The target was the immunity protein Imm1 from Thauera: MVFKFILALLTNDVLASFLMKWNVQWSDWNSVFERNVATSNEAFTLLDEVRDTAKIPAIVEFFNHEGVSLGIGIGREKTVLTFQKSNDPPYFISIGESNSSGTTTFCYGTEESEYLERNLVDLDSGFRAVQEFLLSGEMPRTLQWEML

The starting design was a 93-residue helical minibinder: MSEEERKAEKAEIALFILLNILLRIARRNGGKIPEGFREMGEKFLEFYGENIPEELIEAAREAGEAESDLEAVEVLLEAVKEYRARKRAERRR

The two are predicted to dock like this:
């Protein structure tokens, strides 16, 4: 009885993680790439793979089946994040601490897109936001956001 | 950068996001844009319409004359890409 109860608690946590499946997309100039991940470990393994193998820095987007999504820029020292509550507008972007008017680029939708440096956050903050999003499915509270 | 220019830039980015969402859905749905496309457009205008550069509004009207919704999305996406390329060139001067 106790053994089965302990197994139920452990498998319940594993089952919840498995049920939080995310479709993940990114691109380069020519192709759109797609993967499915079920756990935070799988998600961060994939982000490392993209960092190591992508031909250009890219926005990696995590979608659920309802169109809730978080995007994170991978391949540079700093990152940018985007969020949507659904496929419908409005859309949101992270706010960083830079006052710079400069830009950087990440590939999105097979186009190298410019993002304002004032919207960039450090990579560790971006990864914490991804971890929060994968657990909750909600806008990460550890970042500041503005509506696009 | 002025507040007006910042709002226009945000609207441009939001439009690019919307069009990429529509293409993603179409890729997964046999090339078909969802029936809610027009409602998405109405919500987009509610949030961003005052700030969309006039050139892109006109491009959207022209794209709406396409024979299919997918073609309209593709035409508008190309116009947005051209607009963005020009804005990049202007920032480098």
């Amino acid at each position: 009885m106790v053994f089965k109860f302990i197994l139920a608690l452990l498998t319940n946590d594993v089952l919840a993680s498995f049920l939080m499946k995310w479709n993940v997309q990114w691109s380069d100039w020519n192709s759109v790439f797609e993967r499915n991940v079920a756990t935070s470990n799988e998600a961060f393994t994939l982000l490392d793979e993209v960092r190591d193998t992508a031909k250009i820095p890219a926005i990696v987007e995590f979608f659920n089946h309802e169109g809730v999504s978080l995007g994170i820029g991978i391949g540079r020292e700093k990152t940018v994040l985007t969020f949507q509550k659904s496929n419908d507008p409005p859309y949101f972007i992270s706010i960083g601490e830079s006052n710079s008017s400069g830009t950087t680029t990440f590939c999105y939708g097979t186009e190298e897109s410019e993002y304002l440096e004032r919207n960039l956050v450090d990579l560790d903050s971006g990864f914490r936001a991804v971890q929060e999003f994968l657990l909750s499915g909600e806008m990460p509270r550890t970042l500041q956001w503005e509506m696009l | 950068m002025s507040e007006e220019e910042r709002k226009a830039e945000k609207a441009e980015i939001a439009l690019f996001i919307l069009l990429n969402i529509l293409l993603r859905i179409a890729r997964r749905n046999g090339g078909k844009i969802p029936e809610g496309f027009r409602e998405m457009g109405e919500k987009f205008l509610e949030f961003y319409g005052e700030n969309i550069p006039e050139e892109l509004i006109e491009a959207a009207r022209e794209a709406g004359e396409a024979e299919s919704d997918l073609e309209a999305v593709e035409v508008l996406l190309e116009a947005v890409k051209e607009y963005r390329a020009r804005k990049r060139a202007e920032r480098r001067r």

Binder helix 1 lay across target Y91, Y108 and L148, while helix 2 covered the target loop from N87 to P90. Arginines on helix 4 faced the target's acidic E111 and E114. All structures and effects on binding described here were computed, and none was measured. Each design was compared with its parent sequence, the best up to that point.

## Design 1: N20Q

N20Q was predicted to bind worse. Binder N20, in helix 1, rested against target Y108, and glutamine did the same. The amide was preserved, so the extra methylene may have placed it less comfortably beside the ring.

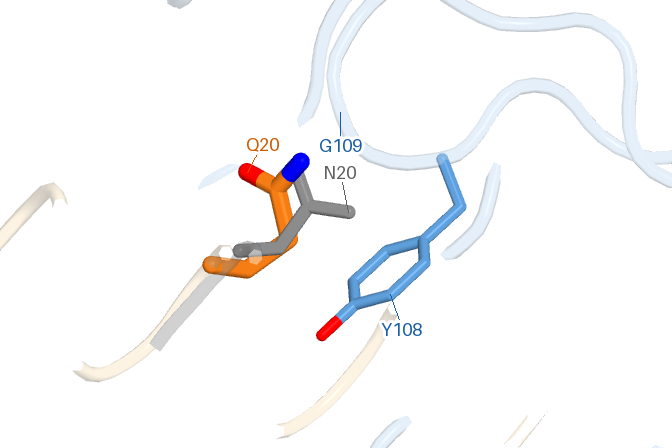
N20Q beside target Y108 and G109, with the old side chain in gray, the new one in orange and target residues in blue. Each close-up shows one of several predicted models, with close polar atoms joined by dashes; the description keeps to bonds found in a majority of the models.

## Design 2: N20P/R28E

With N20P/R28E, predicted binding was far worse, and no reliable pose emerged. Proline lacks the backbone NH needed within a helix, while glutamate put a negative charge where binder R28 had formed a salt bridge with target E34. Either swap could have been responsible.

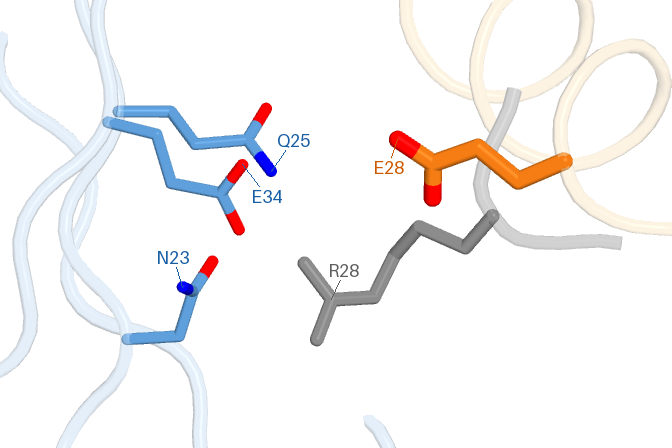
R28E laid onto the parent's pose, with target N23, Q25 and E34.

## Design 3: R24Y/K81R

R24Y/K81R was also predicted to bind far worse. In helix 1, R24 had lain against target Q25 and F63; tyrosine kept Q25 and hydrogen-bonded to E34, but left F63. In helix 4, K81 had only grazed target T110 and E111, whereas arginine formed hydrogen bonds to T110 and the G109 backbone and a salt bridge with E111. Losing F63 may have mattered, but the swaps were not tested separately.

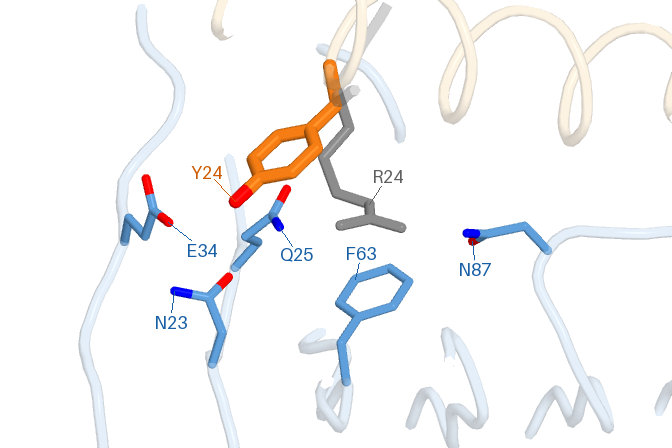
R24Y among target N23, Q25, E34, F63 and N87.

## Design 4: M40L/Y48D

The helix 2 pair M40L/Y48D gave far worse predicted binding and an uncertain placement. Binder M40 had touched target N87. Y48 had nestled against target P90 and L148 and hydrogen-bonded to the backbone of Y91 and L148. A short, charged aspartate would struggle to fill either role of the tyrosine, although M40L may have contributed.

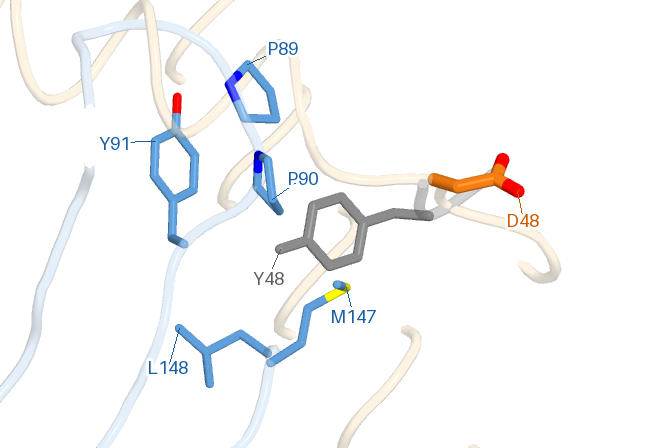
Y48D laid onto the parent's pose, with target P89, P90, Y91, M147 and L148.

## Design 5: L18F/Y48D

L18F/Y48D was likewise predicted to bind far worse, again without a dependable pose. Binder L18, in helix 1, had contacted target Y91, and phenylalanine added bulk there. Y48D, shared with the previous design, was the simpler explanation, though it was never tested alone.

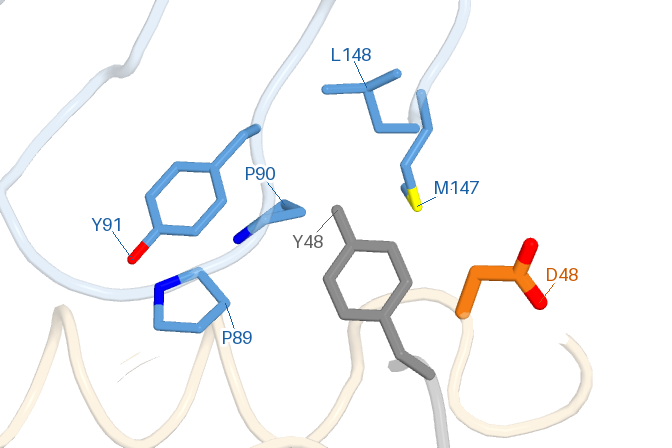
Y48D from this pair, superimposed on the parent's pose near target P89, P90, Y91, M147 and L148.

## Design 6: N20E

For N20E, the prediction was far worse binding. Glutamate still met target Y108, as the similarly sized glutamine had. The larger penalty suggested that negative charge was unwelcome, perhaps because a carboxylate is costly to shield from water against an aromatic ring.

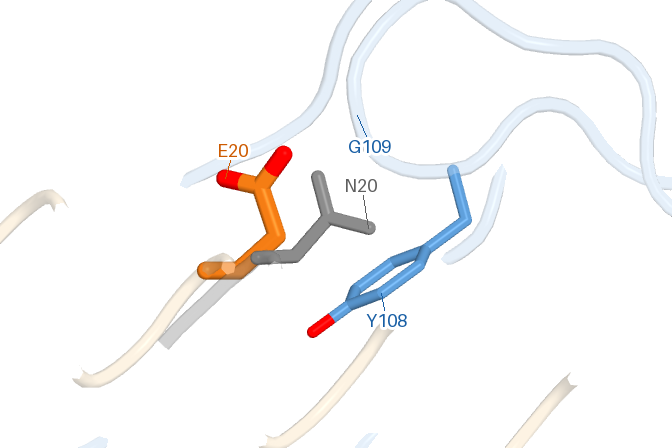
N20E next to target Y108 and G109.

## Design 7: R27F

R27F was predicted to bind better and became the parent sequence. Neither arginine nor phenylalanine at this helix 1 position made a persistent contact with the target, so the contacts left the gain unexplained.

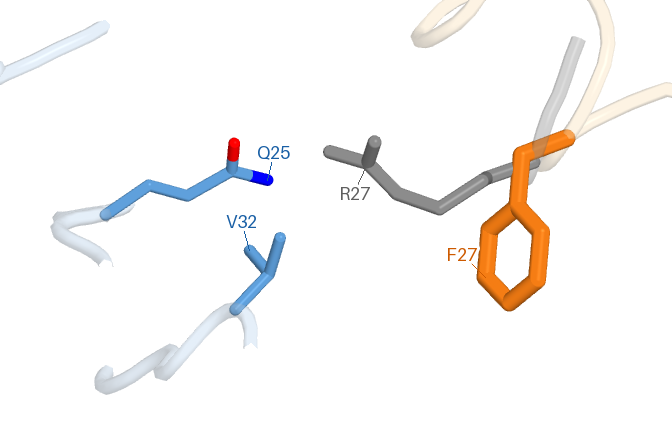
R27F with target Q25 and V32.

## Design 8: K43N

K43N made predicted binding far worse. Binder K43, in helix 2, had lain along target D88 and formed a salt bridge with it. The shorter, neutral asparagine only brushed D88 and P89, suggesting that this loop rewarded reach and positive charge.

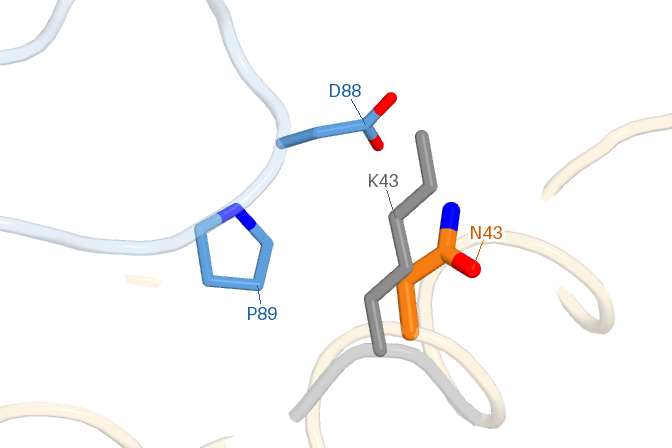
K43N facing target D88 and P89.

## Design 9: F16P

F16P was predicted to bind worse. Binder F16, in helix 1, had spanned target Y108 and E111; proline reached only Y108. Elsewhere, binder L18 left target Y91 and R28 lost its links to N23 and E34, while I13 picked up Y115. The missing ring and strain in the helix were both plausible causes.

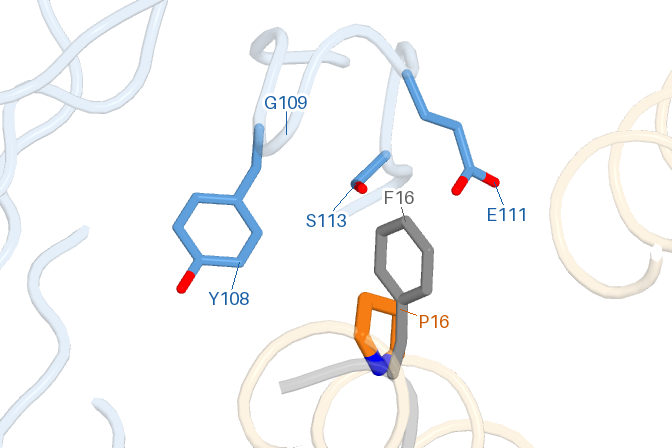
F16P with target Y108, G109, E111 and S113.

## Design 10: Y48F

Y48F alone was predicted to bind far worse, and the complex could not be modelled with confidence. Phenylalanine retained the ring that had touched target P90, M147 and L148, but lacked the hydroxyl. This pointed to tyrosine's hydrogen bonding with the backbone of target Y91 and L148 as an anchor, which also fitted both Y48D results.

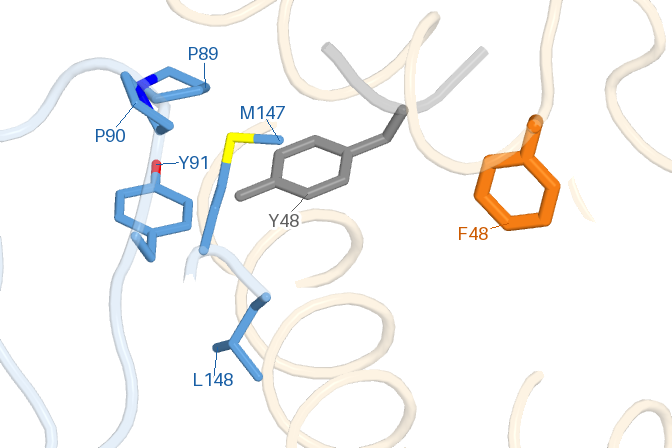
Y48F laid onto the parent's pose, with target P89, P90, Y91, M147 and L148.

## Design 11: Y48F/R91M

Predicted binding was far worse for Y48F/R91M too, and its pose was unresolved. Methionine removed the charge through which binder R91, in helix 4, had paired with target E114. Since Y48F had already produced such a result alone, little could be learned about R91.

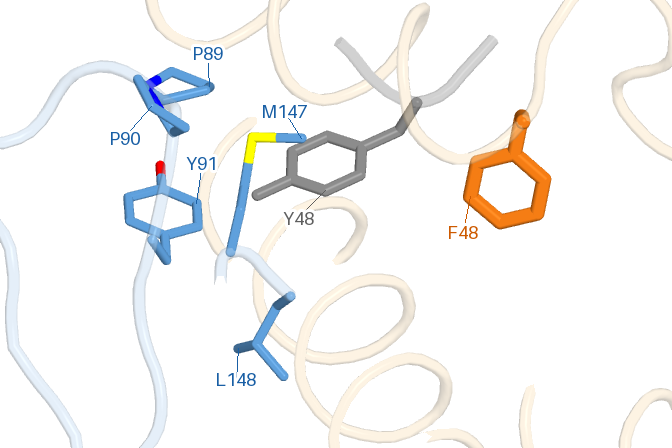
Y48F from this pair, superimposed on the parent's pose near target P89, P90, Y91, M147 and L148.

## Design 12: R6H

R6H was predicted to bind far worse, with no trustworthy pose. In the parent sequence, binder R6, early in helix 1, sat near the like charge of target R118, so its contacts did not explain the loss. It had paired with target E146 in the starting design, however, and a shorter, mostly neutral histidine may have given up that option.

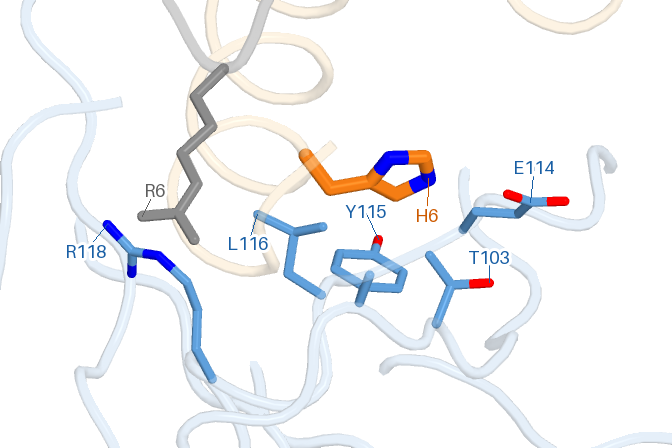
R6H laid onto the parent's pose, with target T103, E114, Y115, L116 and R118.

## Design 13: F16H

F16H gave better predicted binding and was carried forward alongside R27F. Histidine preserved the contacts with target Y108 and E111 and added a hydrogen bond to the Y108 backbone. The changes at binder I13, L18 and R28 seen with proline recurred, so they could not account for the opposite outcomes. A flat ring with polar nitrogens seemed to suit this partly aromatic, partly polar spot.

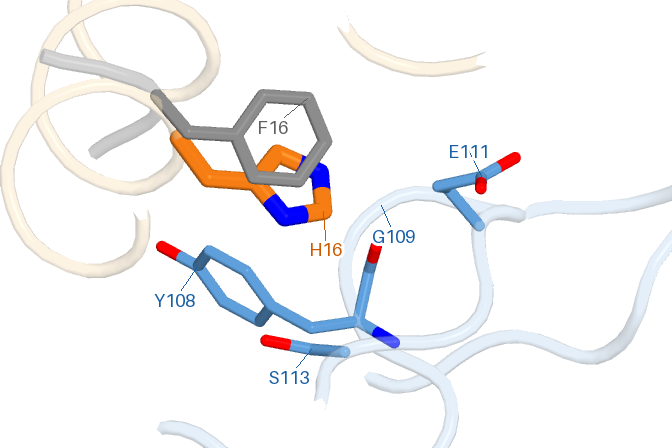
F16H with target Y108, G109, E111 and S113.

## Design 14: A14G/I21R

A14G/I21R, both in helix 1, was predicted to bind better and became the parent sequence. A14 had touched target L148, whereas glycine only skimmed Y91. I21 had rested on target N87 and Y91; arginine hydrogen-bonded to S69, Q84, N87 and the G67 backbone, a polar cluster well matched to its guanidinium group. Binder R6 also regained target E146, and K10 bonded to the M147 backbone. This design alone could not apportion the credit.

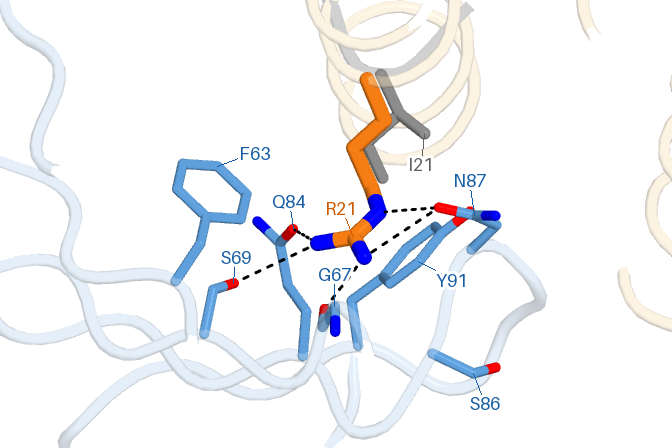
I21R among target F63, G67, S69, Q84, S86, N87 and Y91.

## Design 15: G14A

Reversing one swap with G14A left predicted binding far worse. Alanine touched target L148 again, but binder R6 lost E146, K10 lost the M147 backbone and H16 lost E111. Glycine therefore mattered when R21 was present, even though alanine generally suits a helix better. Omitting the methyl group may have let helix 1 settle more favorably.

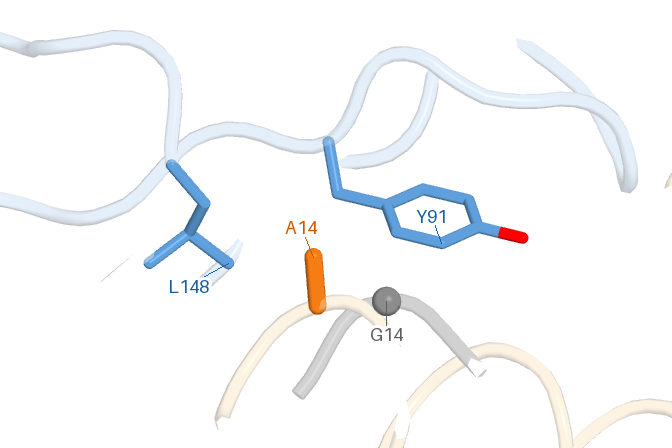
G14A with target Y91 and L148.

## Design 16: I17L

I17L was predicted to bind worse. Binder I17, in helix 1, had contacted target Q84, Y91 and Y108, but leucine kept only Y108 and the binder shifted. New salt bridges, from binder E9 to target R118 and from R21 to E61, came with the loss of the R6 bridge to E146. Isoleucine's branch near the backbone probably fitted this patch more closely.

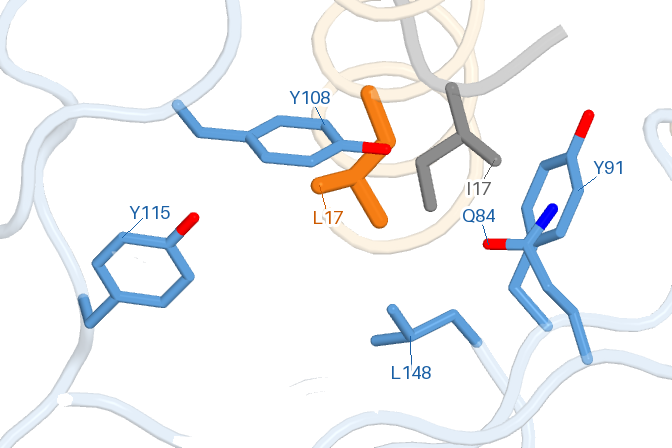
I17L among target Q84, Y91, Y108, Y115 and L148.

## Design 17: N20A

With N20A, binding was predicted to be far worse. Alanine still touched target Y108, but binder I17 lost Q84, and the hydrogen bonds from R21 to the G67 backbone and from R24 to N23 disappeared. Together with the glutamine and glutamate results, this suggested that a short, neutral amide helped position the helix.

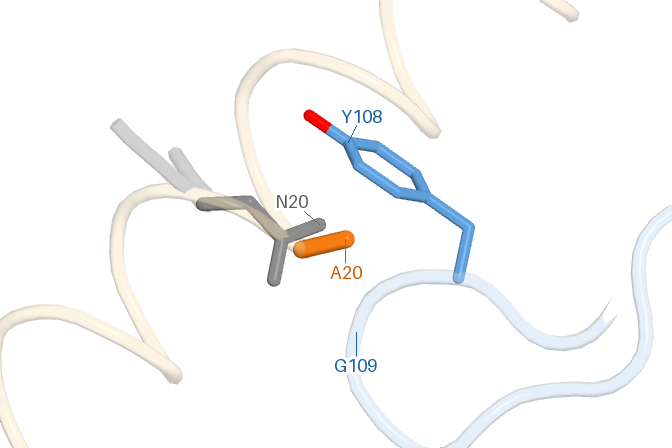
N20A beside target Y108 and G109.

## Design 18: F47M

F47M was predicted to bind far worse. Binder F47, in helix 2, had covered target P89, P90 and M147, and methionine reached only the prolines. Binder R6 and K10 also lost their links to E146 and the M147 backbone, respectively. A broad, rigid ring probably bridged this surface better than a flexible chain.

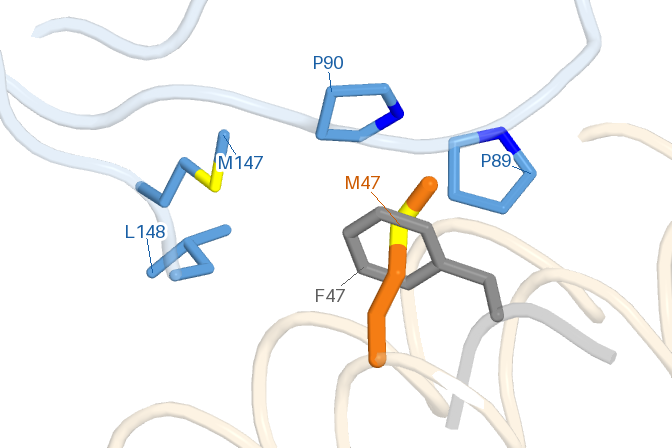
F47M with target P89, P90, M147 and L148.

## The best design

Design 14 was the best overall. It carried A14G/F16H/I21R/R27F and was predicted to bind far better than the starting design, with a confidently modelled interface.

Its sequence was: MSEEERKAEKAEIGLHILLNRLLRIAFRNGGKIPEGFREMGEKFLEFYGENIPEELIEAAREAGEAESDLEAVEVLLEAVKEYRARKRAERRR

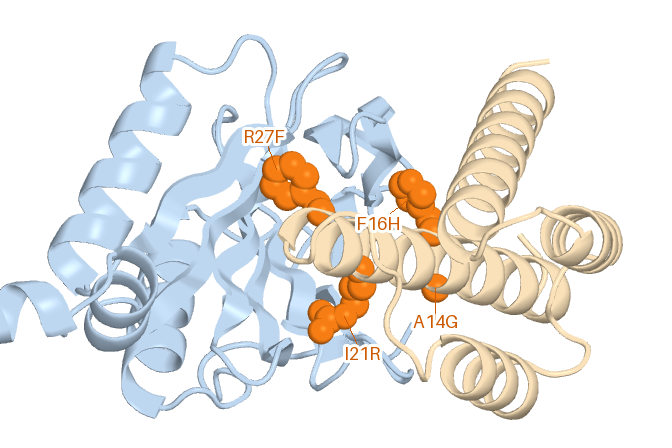
The final complex, with the target in pale blue, the binder in pale orange and side chains that differ from the start as orange spheres.

## What Imm1 wanted from a binder

On helix 1, the predictions favored histidine at 16, isoleucine at 17 and asparagine at 20, all gathered around target Y108. They also favored arginine at 21, hydrogen-bonded to the target's polar cluster around Q84 and N87, when accompanied by glycine at 14. Arginine at 6, able to reach target E146, was preferred to histidine, and phenylalanine at 27 helped for no visible reason.

On helix 2, they favored lysine at 43 for target D88, an aromatic ring at 47 over P89, P90 and M147, and tyrosine at 48 with its hydroxyl available to the target backbone. The helix 4 arginines at 84, 88, 91 and 92 paired with target E111 and E114, but their individual worth was not established.

The predictions argued against proline within helix 1, a longer, smaller or acidic residue at 20, and loss of the charge at 43. Even conservative swaps such as Y48F, I17L and G14A were predicted to weaken binding, so a similar side chain was no safe substitute at this site.